Interviewer: What surface of the target does this nanobody cover?

Designer: It covers a short helix, the strands beside it and the start of another helix on a GST N-terminal domain-containing protein from Actinomycetota. Every structure here is computed, and every verdict on binding comes from a predicted score for the interface, not from a measurement.

Interviewer: The target sequence is: MLELFQTEWCPGSRRIRQRLTELGLDYLNHQVPVEREQRTLLFGLTGSDTVPTLLLEDGSALVGEEEILAYLERHYDESEQADAHRAKAAKARRRYLEEECGCSPLLTH

The starting nanobody is: QLQLVESGGGLVQAGGSLRLSCTASGSSQLAGWFRQGPGKEREFVASIKSNGGRTYYADSVKGRFTISRDNAKNTLYLQMNSLKSEDTAVYYCAASERLTPKRLKIHWGKGTRVTVSS

Modelled complex:
Amino acid sequence: MLELFQTEWCPGSRRIRQRLTELGLDYLNHQVPVEREQRTLLFGLTGSDTVPTLLLEDGSALVGEEEILAYLERHYDESEQADAHRAKAAKARRRYLEEECGCSPLLTH
Amino acid sequence: QLQLVESGGGLVQAGGSLRLSCTASGSSQLAGWFRQGPGKEREFVASIKSNGGRTYYADSVKGRFTISRDNAKNTLYLQMNSLKSEDTAVYYCAASERLTPKRLKIHWGKGTRVTVSS
């Protein structure tokens, strides 16, 4: 089982969640605290408080959005539903950035 | 080849103390202690930054357990005081080996058993 350490408000975390969906991959989601110093499980496993971090089934961990994306592109093919998932994500992103839905932290700062 | 060796487990009465140690071969960064109780998932116990400064504890062990490290010996310690029956578990250390700047391999020891009798 893939395991993703992430937060809802981190743009890199959101991109990884979306990409995992487009690839049709199941994963265990670890909601980590916003406060980096409180990410105790993540730090205990990896010695790092960086999100997103993807824990692989082979016991390795990939740190950071760019490394995770590069790995996913090399190792997985898109699902049959990838276009539908991308369309849903684009619509949701448009609402958060362009419409006042009250859901996007980036629009409130 | 990385090897992790935990020691210091045993049978102890409630209220007693034990000191666990974990020694890593090679240049791996020791990060923390975990435990797995009977019929439970492995859970975080404590961790310490490589420079020895900041420490982190699970709420269930705060004030009773103390993590420390000796970088010269590449050894991680867990001082466990005021032990309770719910502390009964196999205790594991974790170390991370940096394969690339952005990729880590997580290594686990074989564990050391702690049994707290009431």
């Amino acid at each position: 089982m893939l395991e993703l350490f992430q937060t809802e408000w981190c743009p890199g975390s959101r991109r990884i969640r979306q990409r995992l969906t487009e690839l049709g991959l199941d994963y265990l989601n670890h909601q980590v605290p916003v406060e980096r110093e409180q990410r105790t499980l993540l730090f205990g496993l990896t010695g790092s408080d960086t999100v997103p971090t993807l824990l692989l089934e082979d016991g390795s961990a990939l740190v950071g959005e760019e490394e995770i994306l590069a790995y996913l592109e090399r190792h997985y093919d898109e699902s049959e539903q990838a276009d539908a998932h991308r369309a849903k994500a684009a619509k949701a992103r448009r609402r958060y950035l362009e419409e006042e839905c009250g859901c996007s932290p980036l629009l409130t700062h | 080849q990385l090897q992790l060796v935990e020691s210091g487990g045993g049978l102890v009465q409630a209220g007693g103390s034990l000191r666990l140690s974990c020694t890593a071969s090679g240049s791996s960064q020791l990060a923390g202690w975990f435990r797995q109780g009977p019929g439970k998932e492995r859970e975080f116990v404590a961790s310490i930054k490589s420079n020895g400064g900041r420490t982190y504890y699970a709420d269930s062990v705060k004030g009773r357990f103390t993590i420390s490290r000796d970088n010269a010996k590449n050894t991680l310690y867990l001082q466990m005081n005021s032990l309770k029956s719910e502390d009964t578990a196999v205790y594991y250390c974790a170390a991370s080996e940096r394969l690339t700047p952005k990729r880590l391999k997580i290594h686990w020891g074989k564990g050391t058993r702690v049994t707290v009798s009431s």

Numbering sequentially along each chain, rather than by an antibody scheme, what touches what?

Designer: The binder's Phe34, Phe44, Lys49, Tyr56 and Trp108 lie against the target helix spanning Thr40 to Thr46. The long third binding loop, CDR3, pairs its backbone with the target strand from Gly59 to Val63.

Interviewer: Each trial is compared with the best design so far, the parent. How does p.Ser47Met/p.Tyr56Phe fare?

Designer: It is predicted to destabilize the complex. In the parent, binder Ser47 only grazes the target helix, while Tyr56 rests on target Glu37, Thr40 and Phe43. The variant has no reliable placement. Methionine may crowd the helix, or the tyrosine hydroxyl may matter, but the two replacements cannot be separated.

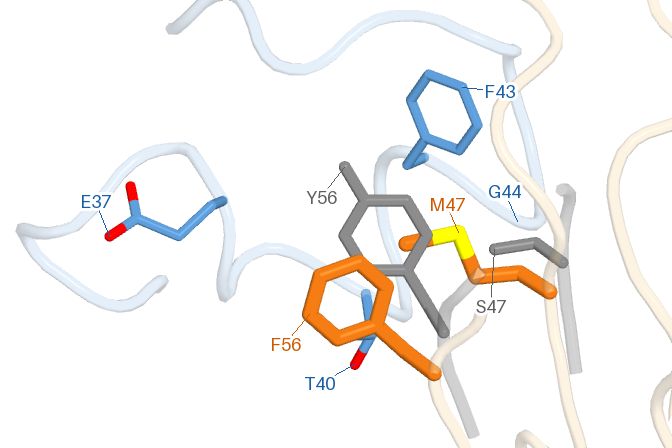
The p.Ser47Met/p.Tyr56Phe sites, with old side chains gray, new ones orange, and target Glu37, Thr40, Phe43 and Gly44 blue. Dashes in these pictures mark polar contacts in a single prediction; the text follows the consensus of the predictions, so the two can differ.

Interviewer: What about p.Lys49Gly/p.Lys102Arg?

Designer: The score is about level, so the parent stays. Glycine gives up binder Lys49's contact with target Phe43, and binder Tyr56 gains a hydrogen bond to the target's Glu37 backbone. In CDR3, Arg102 does what lysine did, pairing its backbone with target Val63 and leaning on Glu67.

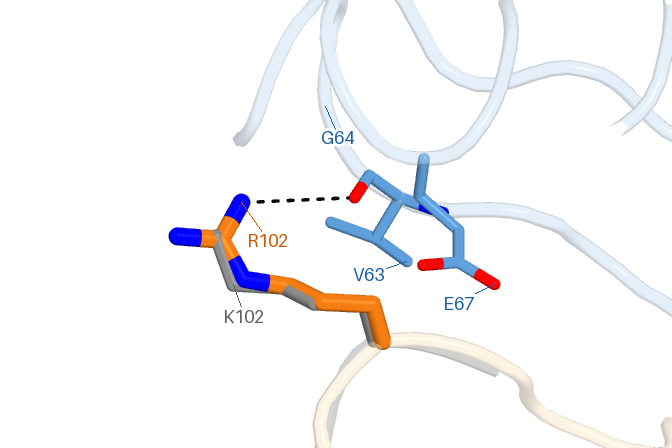
The p.Lys102Arg replacement beside target Val63, Gly64 and Glu67.

Interviewer: And p.Lys102Tyr?

Designer: It also ties with the parent. Binder Tyr102 keeps the backbone hydrogen bond to target Val63 and the contact with Glu67. Despite that acidic neighbour, a positive charge seems unnecessary here.

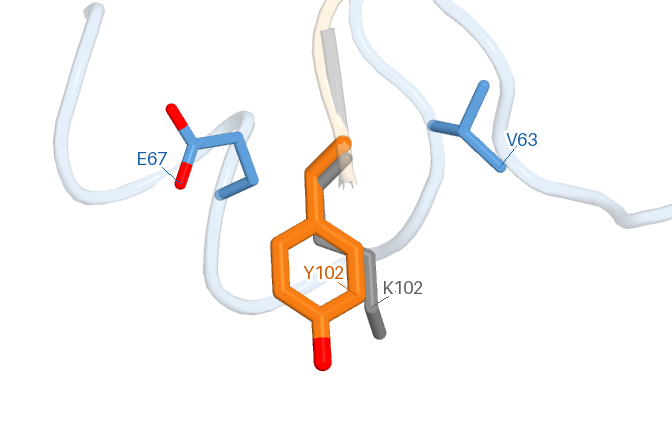
The p.Lys102Tyr replacement with target Val63 and Glu67.

Interviewer: What happens with p.Gly32Pro/p.Lys49Ser?

Designer: Predicted stability hardly moves. Binder Pro32 settles against target Gly44, which glycine only brushed, but binder Phe34 and Phe44 lose touch with that residue. Binder Ser49 lets go of target Phe43, while binder Ser96 gains a hydrogen bond to the target's Leu45 backbone. The gains and losses may cancel.

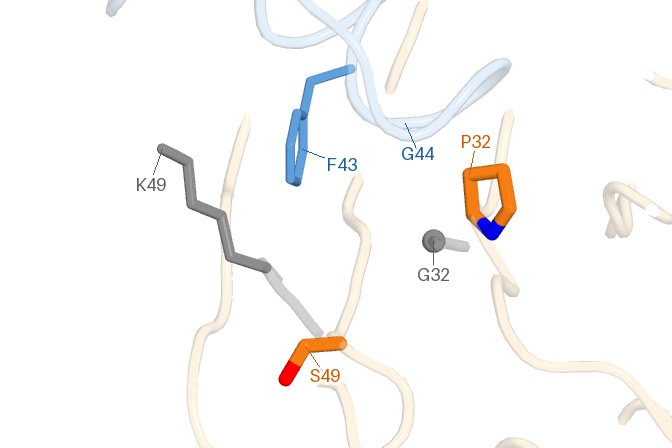
The p.Gly32Pro/p.Lys49Ser sites with target Phe43 and Gly44.

Interviewer: How does p.Ile106Leu compare?

Designer: It is roughly equal by the score. This CDR3 side chain shifts from target Leu45 to Thr46, Leu55 and Ala61, and its backbone stays paired with Gly59. Binder Phe44 loses contact with target Gly44. Another branched hydrophobic residue apparently fits between helix and strand, without any advantage.

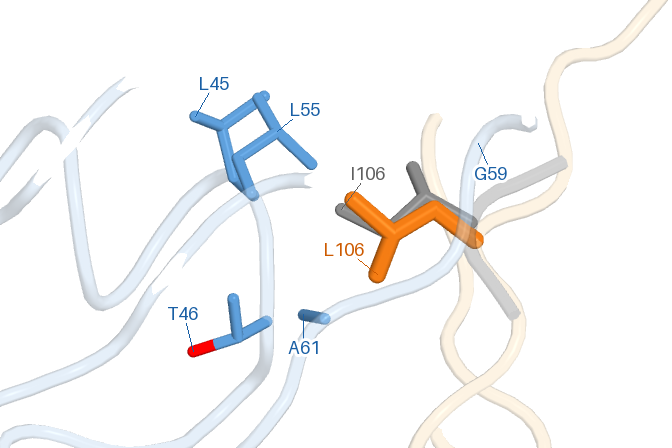
The p.Ile106Leu replacement among target Leu45, Thr46, Leu55, Gly59 and Ala61.

Interviewer: What does p.Lys102Ala do?

Designer: It leaves the prediction essentially unchanged. Even alanine preserves the pairing with target Val63 and the contact with Glu67. Since lysine, arginine, tyrosine and alanine all serve, this position probably contributes mainly through its backbone.

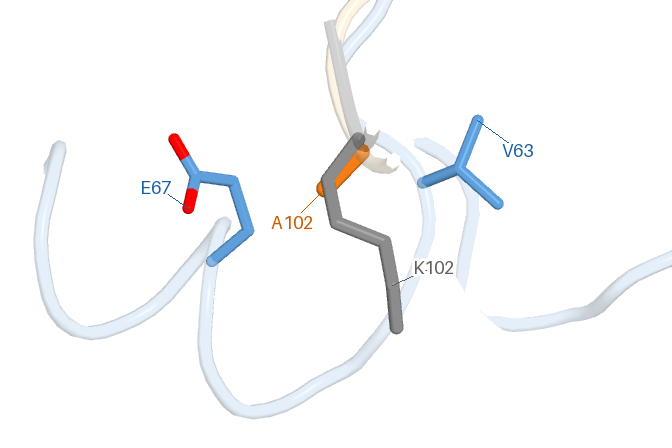
The p.Lys102Ala replacement next to target Val63 and Glu67.

Interviewer: And p.Leu104Asp?

Designer: That is predicted to destabilize the complex severely. Binder Leu104 lies against target Thr46 and Val63 while its backbone bonds to Ala61. With aspartate, no dependable bound arrangement emerges. The likely cause is that a nonpolar contact gives way to a charge, which is costly to take out of water.

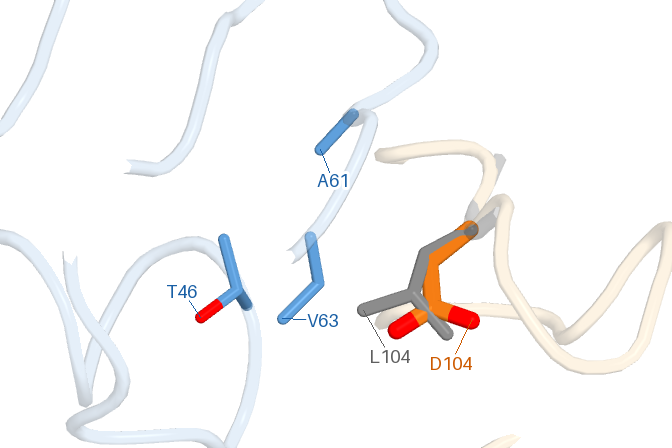
The p.Leu104Asp replacement with target Thr46, Ala61 and Val63.

Interviewer: What comes of p.Leu99Phe?

Designer: It is superior by the score and becomes the parent. Neither residue at this CDR3 position touches the target consistently, so direct contacts don't explain it. Elsewhere, binder Arg98 gains a hydrogen bond to the target's Thr46 backbone, and binder Leu104 adds packing against target Ala61. Binder Arg103 trades its salt bridge with target Asp58 for contact with Glu67, and binder Phe44 leaves target Gly44. Phenylalanine may alter how the loop sits.

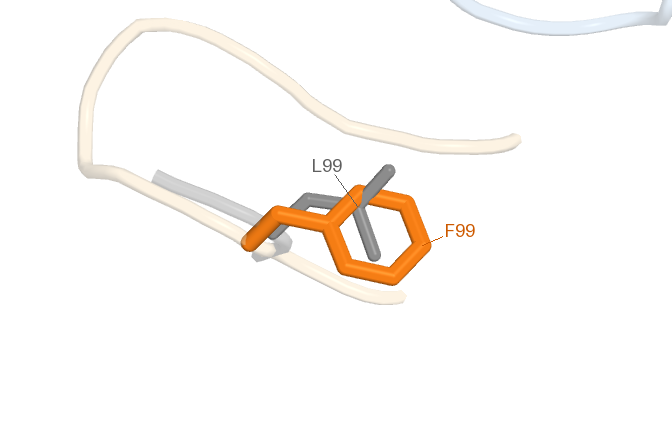
The p.Leu99Phe replacement, with no target residue near enough to draw.

Interviewer: With Phe99 carried forward, how does p.Arg98Leu/p.Lys102Ile do?

Designer: It is far inferior by the score. In the parent, these binder positions hydrogen-bond to the backbones of target Thr46 and Val63, respectively. The variant cannot be placed with confidence, so its contacts offer no explanation. Position 102 has tolerated variety, but isoleucine there is not examined alone, and either replacement or both could be responsible.

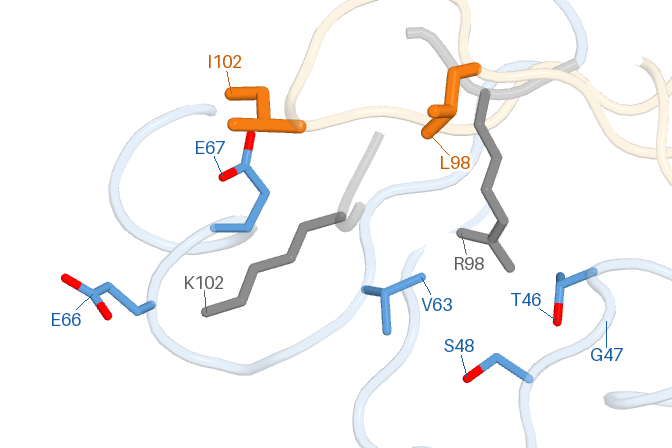
The p.Arg98Leu/p.Lys102Ile variant overlaid on the parent's pose, with target Thr46, Gly47, Ser48, Val63, Glu66 and Glu67.

Interviewer: What about p.Arg54Asn/p.Lys105Phe?

Designer: The pair is predicted to destabilize the complex greatly. Binder Arg54, in CDR2, only skims target Glu37, whereas binder Lys105 bonds to the target's Asp58 backbone and touches Gly59. The variant has no trustworthy docked position. Removing positive charges near acidic target residues might hurt, as might the bulky ring, but this trial isolates neither.

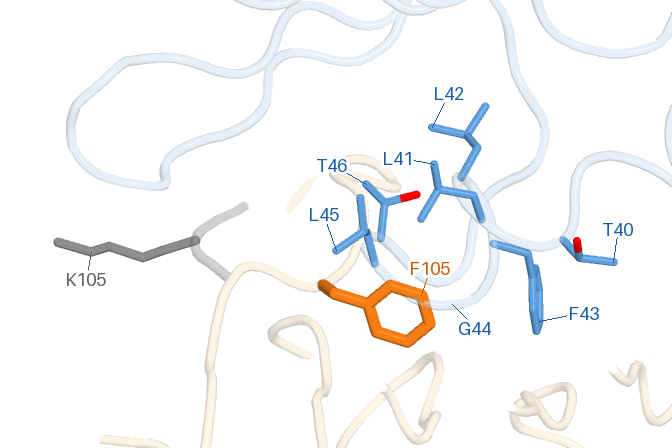
The p.Lys105Phe site with the variant overlaid on the parent's pose, showing target Thr40 through Thr46.

Interviewer: And p.Lys49Asp?

Designer: It scores about the same as the parent. Aspartate drops lysine's contact with target Phe43, as glycine and serine did, so that contact looks dispensable. Among other losses, binder Tyr56 leaves target Glu37 and binder Lys105 loses its bond to target Asp58, with no evident net cost.

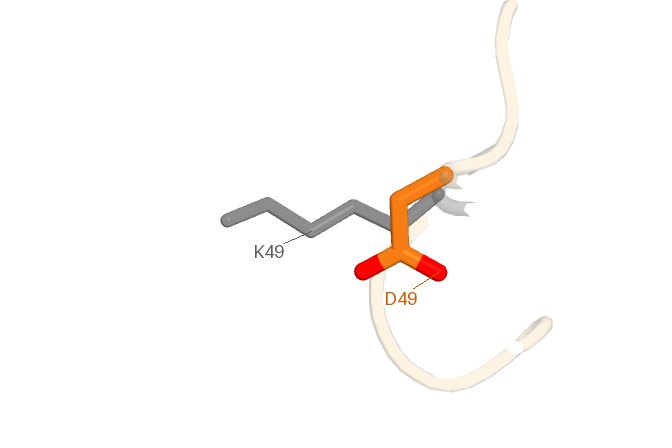
The p.Lys49Asp site with the old binder overlaid on the new pose, and no target residue close enough to draw.

Interviewer: How does p.Ile106Met fare?

Designer: By the score, it is much inferior. Binder Ile106 sits against target Leu45 and pairs with Gly59, and with methionine the binding geometry becomes uncertain. Since leucine was tolerated in the earlier parent, hydrophobicity alone seems insufficient. The site may prefer a compact, branched side chain to a long, flexible one.

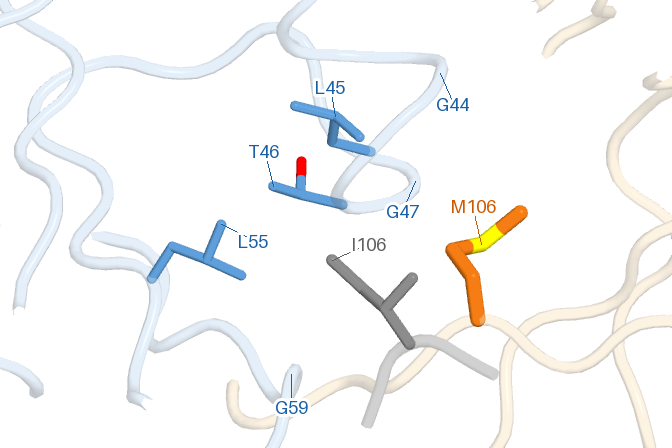
The p.Ile106Met replacement with target Gly44 through Gly47, Leu55 and Gly59.

Interviewer: What is the result for p.Ala94Phe/p.Ile106Pro?

Designer: A large destabilization is predicted, with no convincing placement. Proline lacks the backbone amide hydrogen and suits strands poorly, so it could disrupt the pairing with target Gly59. Binder Ala94 just reaches target Gly44, where phenylalanine might not fit. Either could account for the loss.

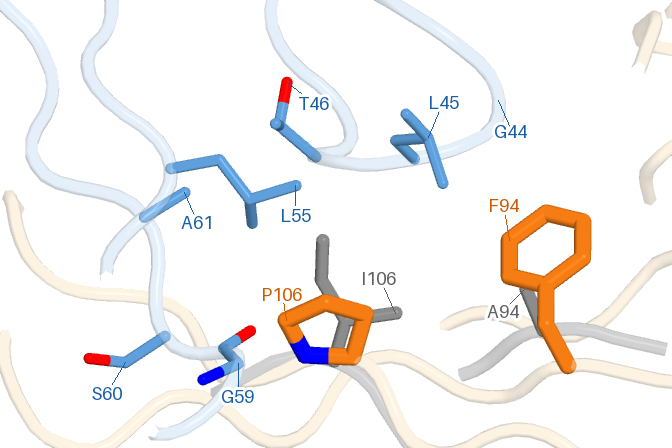
The p.Ala94Phe/p.Ile106Pro sites with target Gly44 through Thr46, Leu55, and Gly59 through Ala61.

Interviewer: What about p.Asn51Ser/p.Arg98Ile?

Designer: This pair is predicted to stabilize the complex, and both replacements enter the parent. Binder position 51 makes no lasting target contact before or after, and Ile98 gives up arginine's bond to target Thr46. Meanwhile, binder Phe44 shifts from target Leu41 to Gly44, and binder Ser96 gains a bond to the target's Leu45 backbone. Binder Lys49 and Tyr56 release target Phe43 and Glu37, respectively. The nanobody may sit better on the helix, though neither replacement can take sole credit.

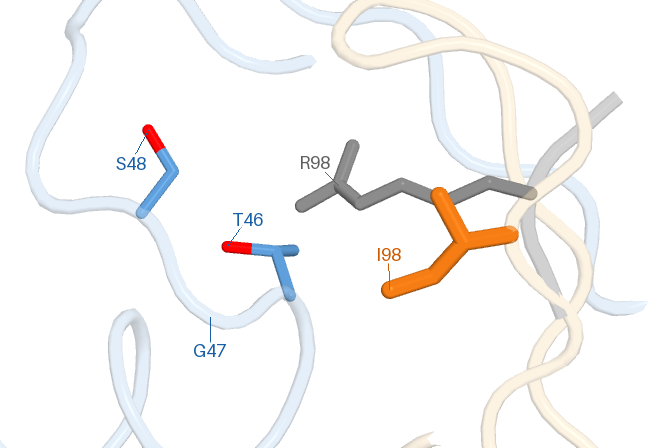
The p.Arg98Ile replacement near target Thr46, Gly47 and Ser48.

Interviewer: On that parent, what does p.Ser96Thr do?

Designer: It is superior by the score and is carried forward. Binder Thr96 keeps serine's hydrogen bond to the target's Leu45 backbone, and binder Leu30 now meets target Thr46. Threonine retains a hydroxyl and adds a methyl group, which may steady the base of CDR3 and its neighbours.

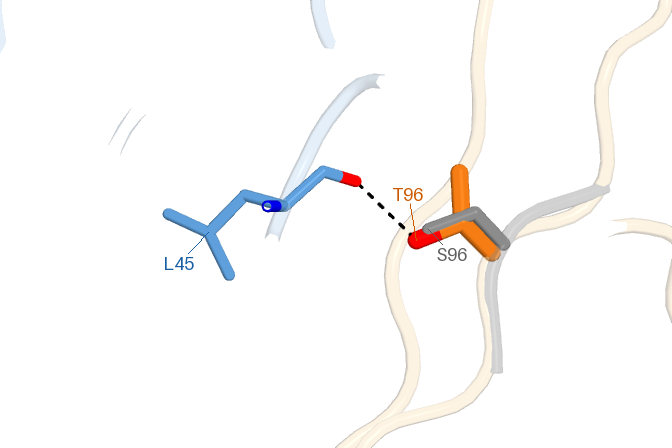
The p.Ser96Thr replacement beside target Leu45.

Interviewer: And p.Leu30Asn?

Designer: It is predicted to destabilize the complex. Binder Leu30, in CDR1, rests on target Thr46, whereas asparagine finds no consistent partner. Binder Lys105 also loses contact with target Gly59. A nonpolar side chain probably covers this end of the helix better than a polar amide does.

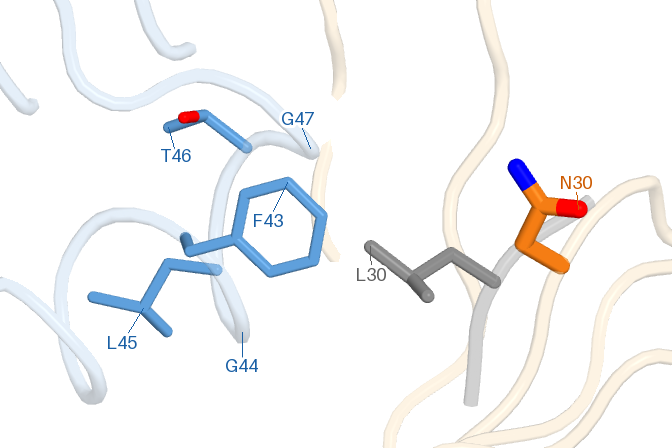
The p.Leu30Asn replacement with target Phe43 through Gly47.

Interviewer: How does p.Gln29Asp compare?

Designer: It is level with the parent and is not kept. Neither glutamine nor aspartate engages the target steadily, which may be why the added charge is tolerated. Binder Arg103 picks up contact with target Leu62, to no clear benefit.

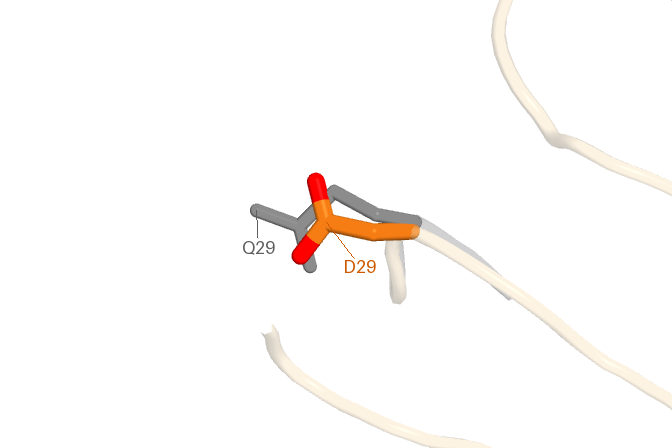
The p.Gln29Asp replacement, with no target residue within drawing range.

Interviewer: What happens with p.Thr96Ser/p.Lys102Tyr?

Designer: It is inferior by the score. Binder Ser96 still bonds to target Leu45, binder Tyr102 retains target Val63 and Glu67, and binder Arg103 adds target Leu62, so the contacts don't explain the drop. The earlier single replacements point toward the loss of threonine, although tyrosine was neutral in a different parent.

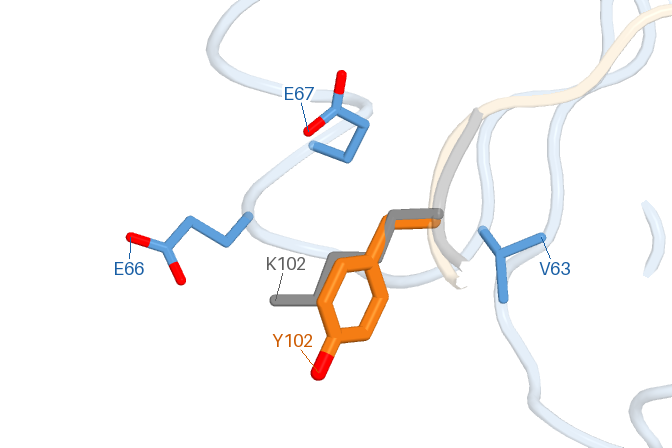
The p.Lys102Tyr site with target Val63, Glu66 and Glu67.

Interviewer: Which design ranks highest overall?

Designer: The one carrying p.Asn51Ser/p.Ser96Thr/p.Arg98Ile/p.Leu99Phe. It is far superior to the start by the score, and its interface is predicted with confidence.

Its sequence is: QLQLVESGGGLVQAGGSLRLSCTASGSSQLAGWFRQGPGKEREFVASIKSSGGRTYYADSVKGRFTISRDNAKNTLYLQMNSLKSEDTAVYYCAATEIFTPKRLKIHWGKGTRVTVSS

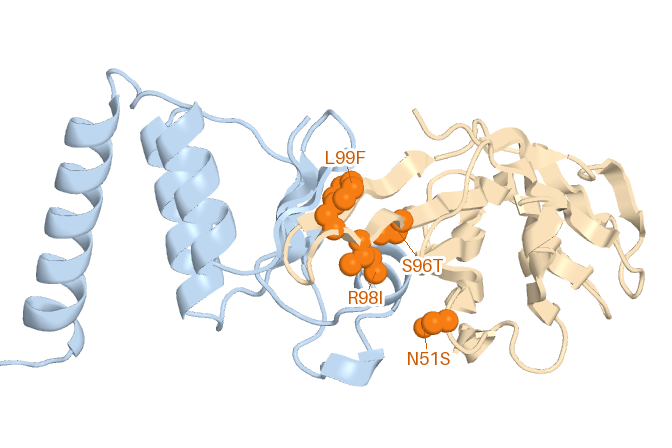
The whole final complex, with the target pale blue, the binder pale orange and side chains that differ from the start as orange spheres.

Interviewer: So what does this target want from a binder?

Designer: The predictions favor a CDR3 that pairs with the target strand, joining binder positions 102, 104 and 106 to the backbones of target Val63, Ala61 and Gly59. Position 102 accepts varied side chains, while 104 favors nonpolar leucine and 106 a branched isoleucine or leucine. Alongside them in the final model, binder Arg103 forms a salt bridge with target Glu67, and binder Lys105 bonds to the backbone of target Asp58.

Against the target helix, they favor leucine at binder position 30 and threonine at 96, with the binder's aromatic Phe34, Phe44, Tyr56 and Trp108 covering the rest. They also favor binder Phe99, and Ser51 together with Ile98, although none contacts the target steadily. Binder positions 29 and 49 look permissive.

They disfavor aspartate at binder position 104, methionine at 106 and asparagine at 30. The pairs p.Ser47Met/p.Tyr56Phe, p.Arg98Leu/p.Lys102Ile, p.Arg54Asn/p.Lys105Phe and p.Ala94Phe/p.Ile106Pro are also predicted to weaken binding, though which member of each matters is unresolved.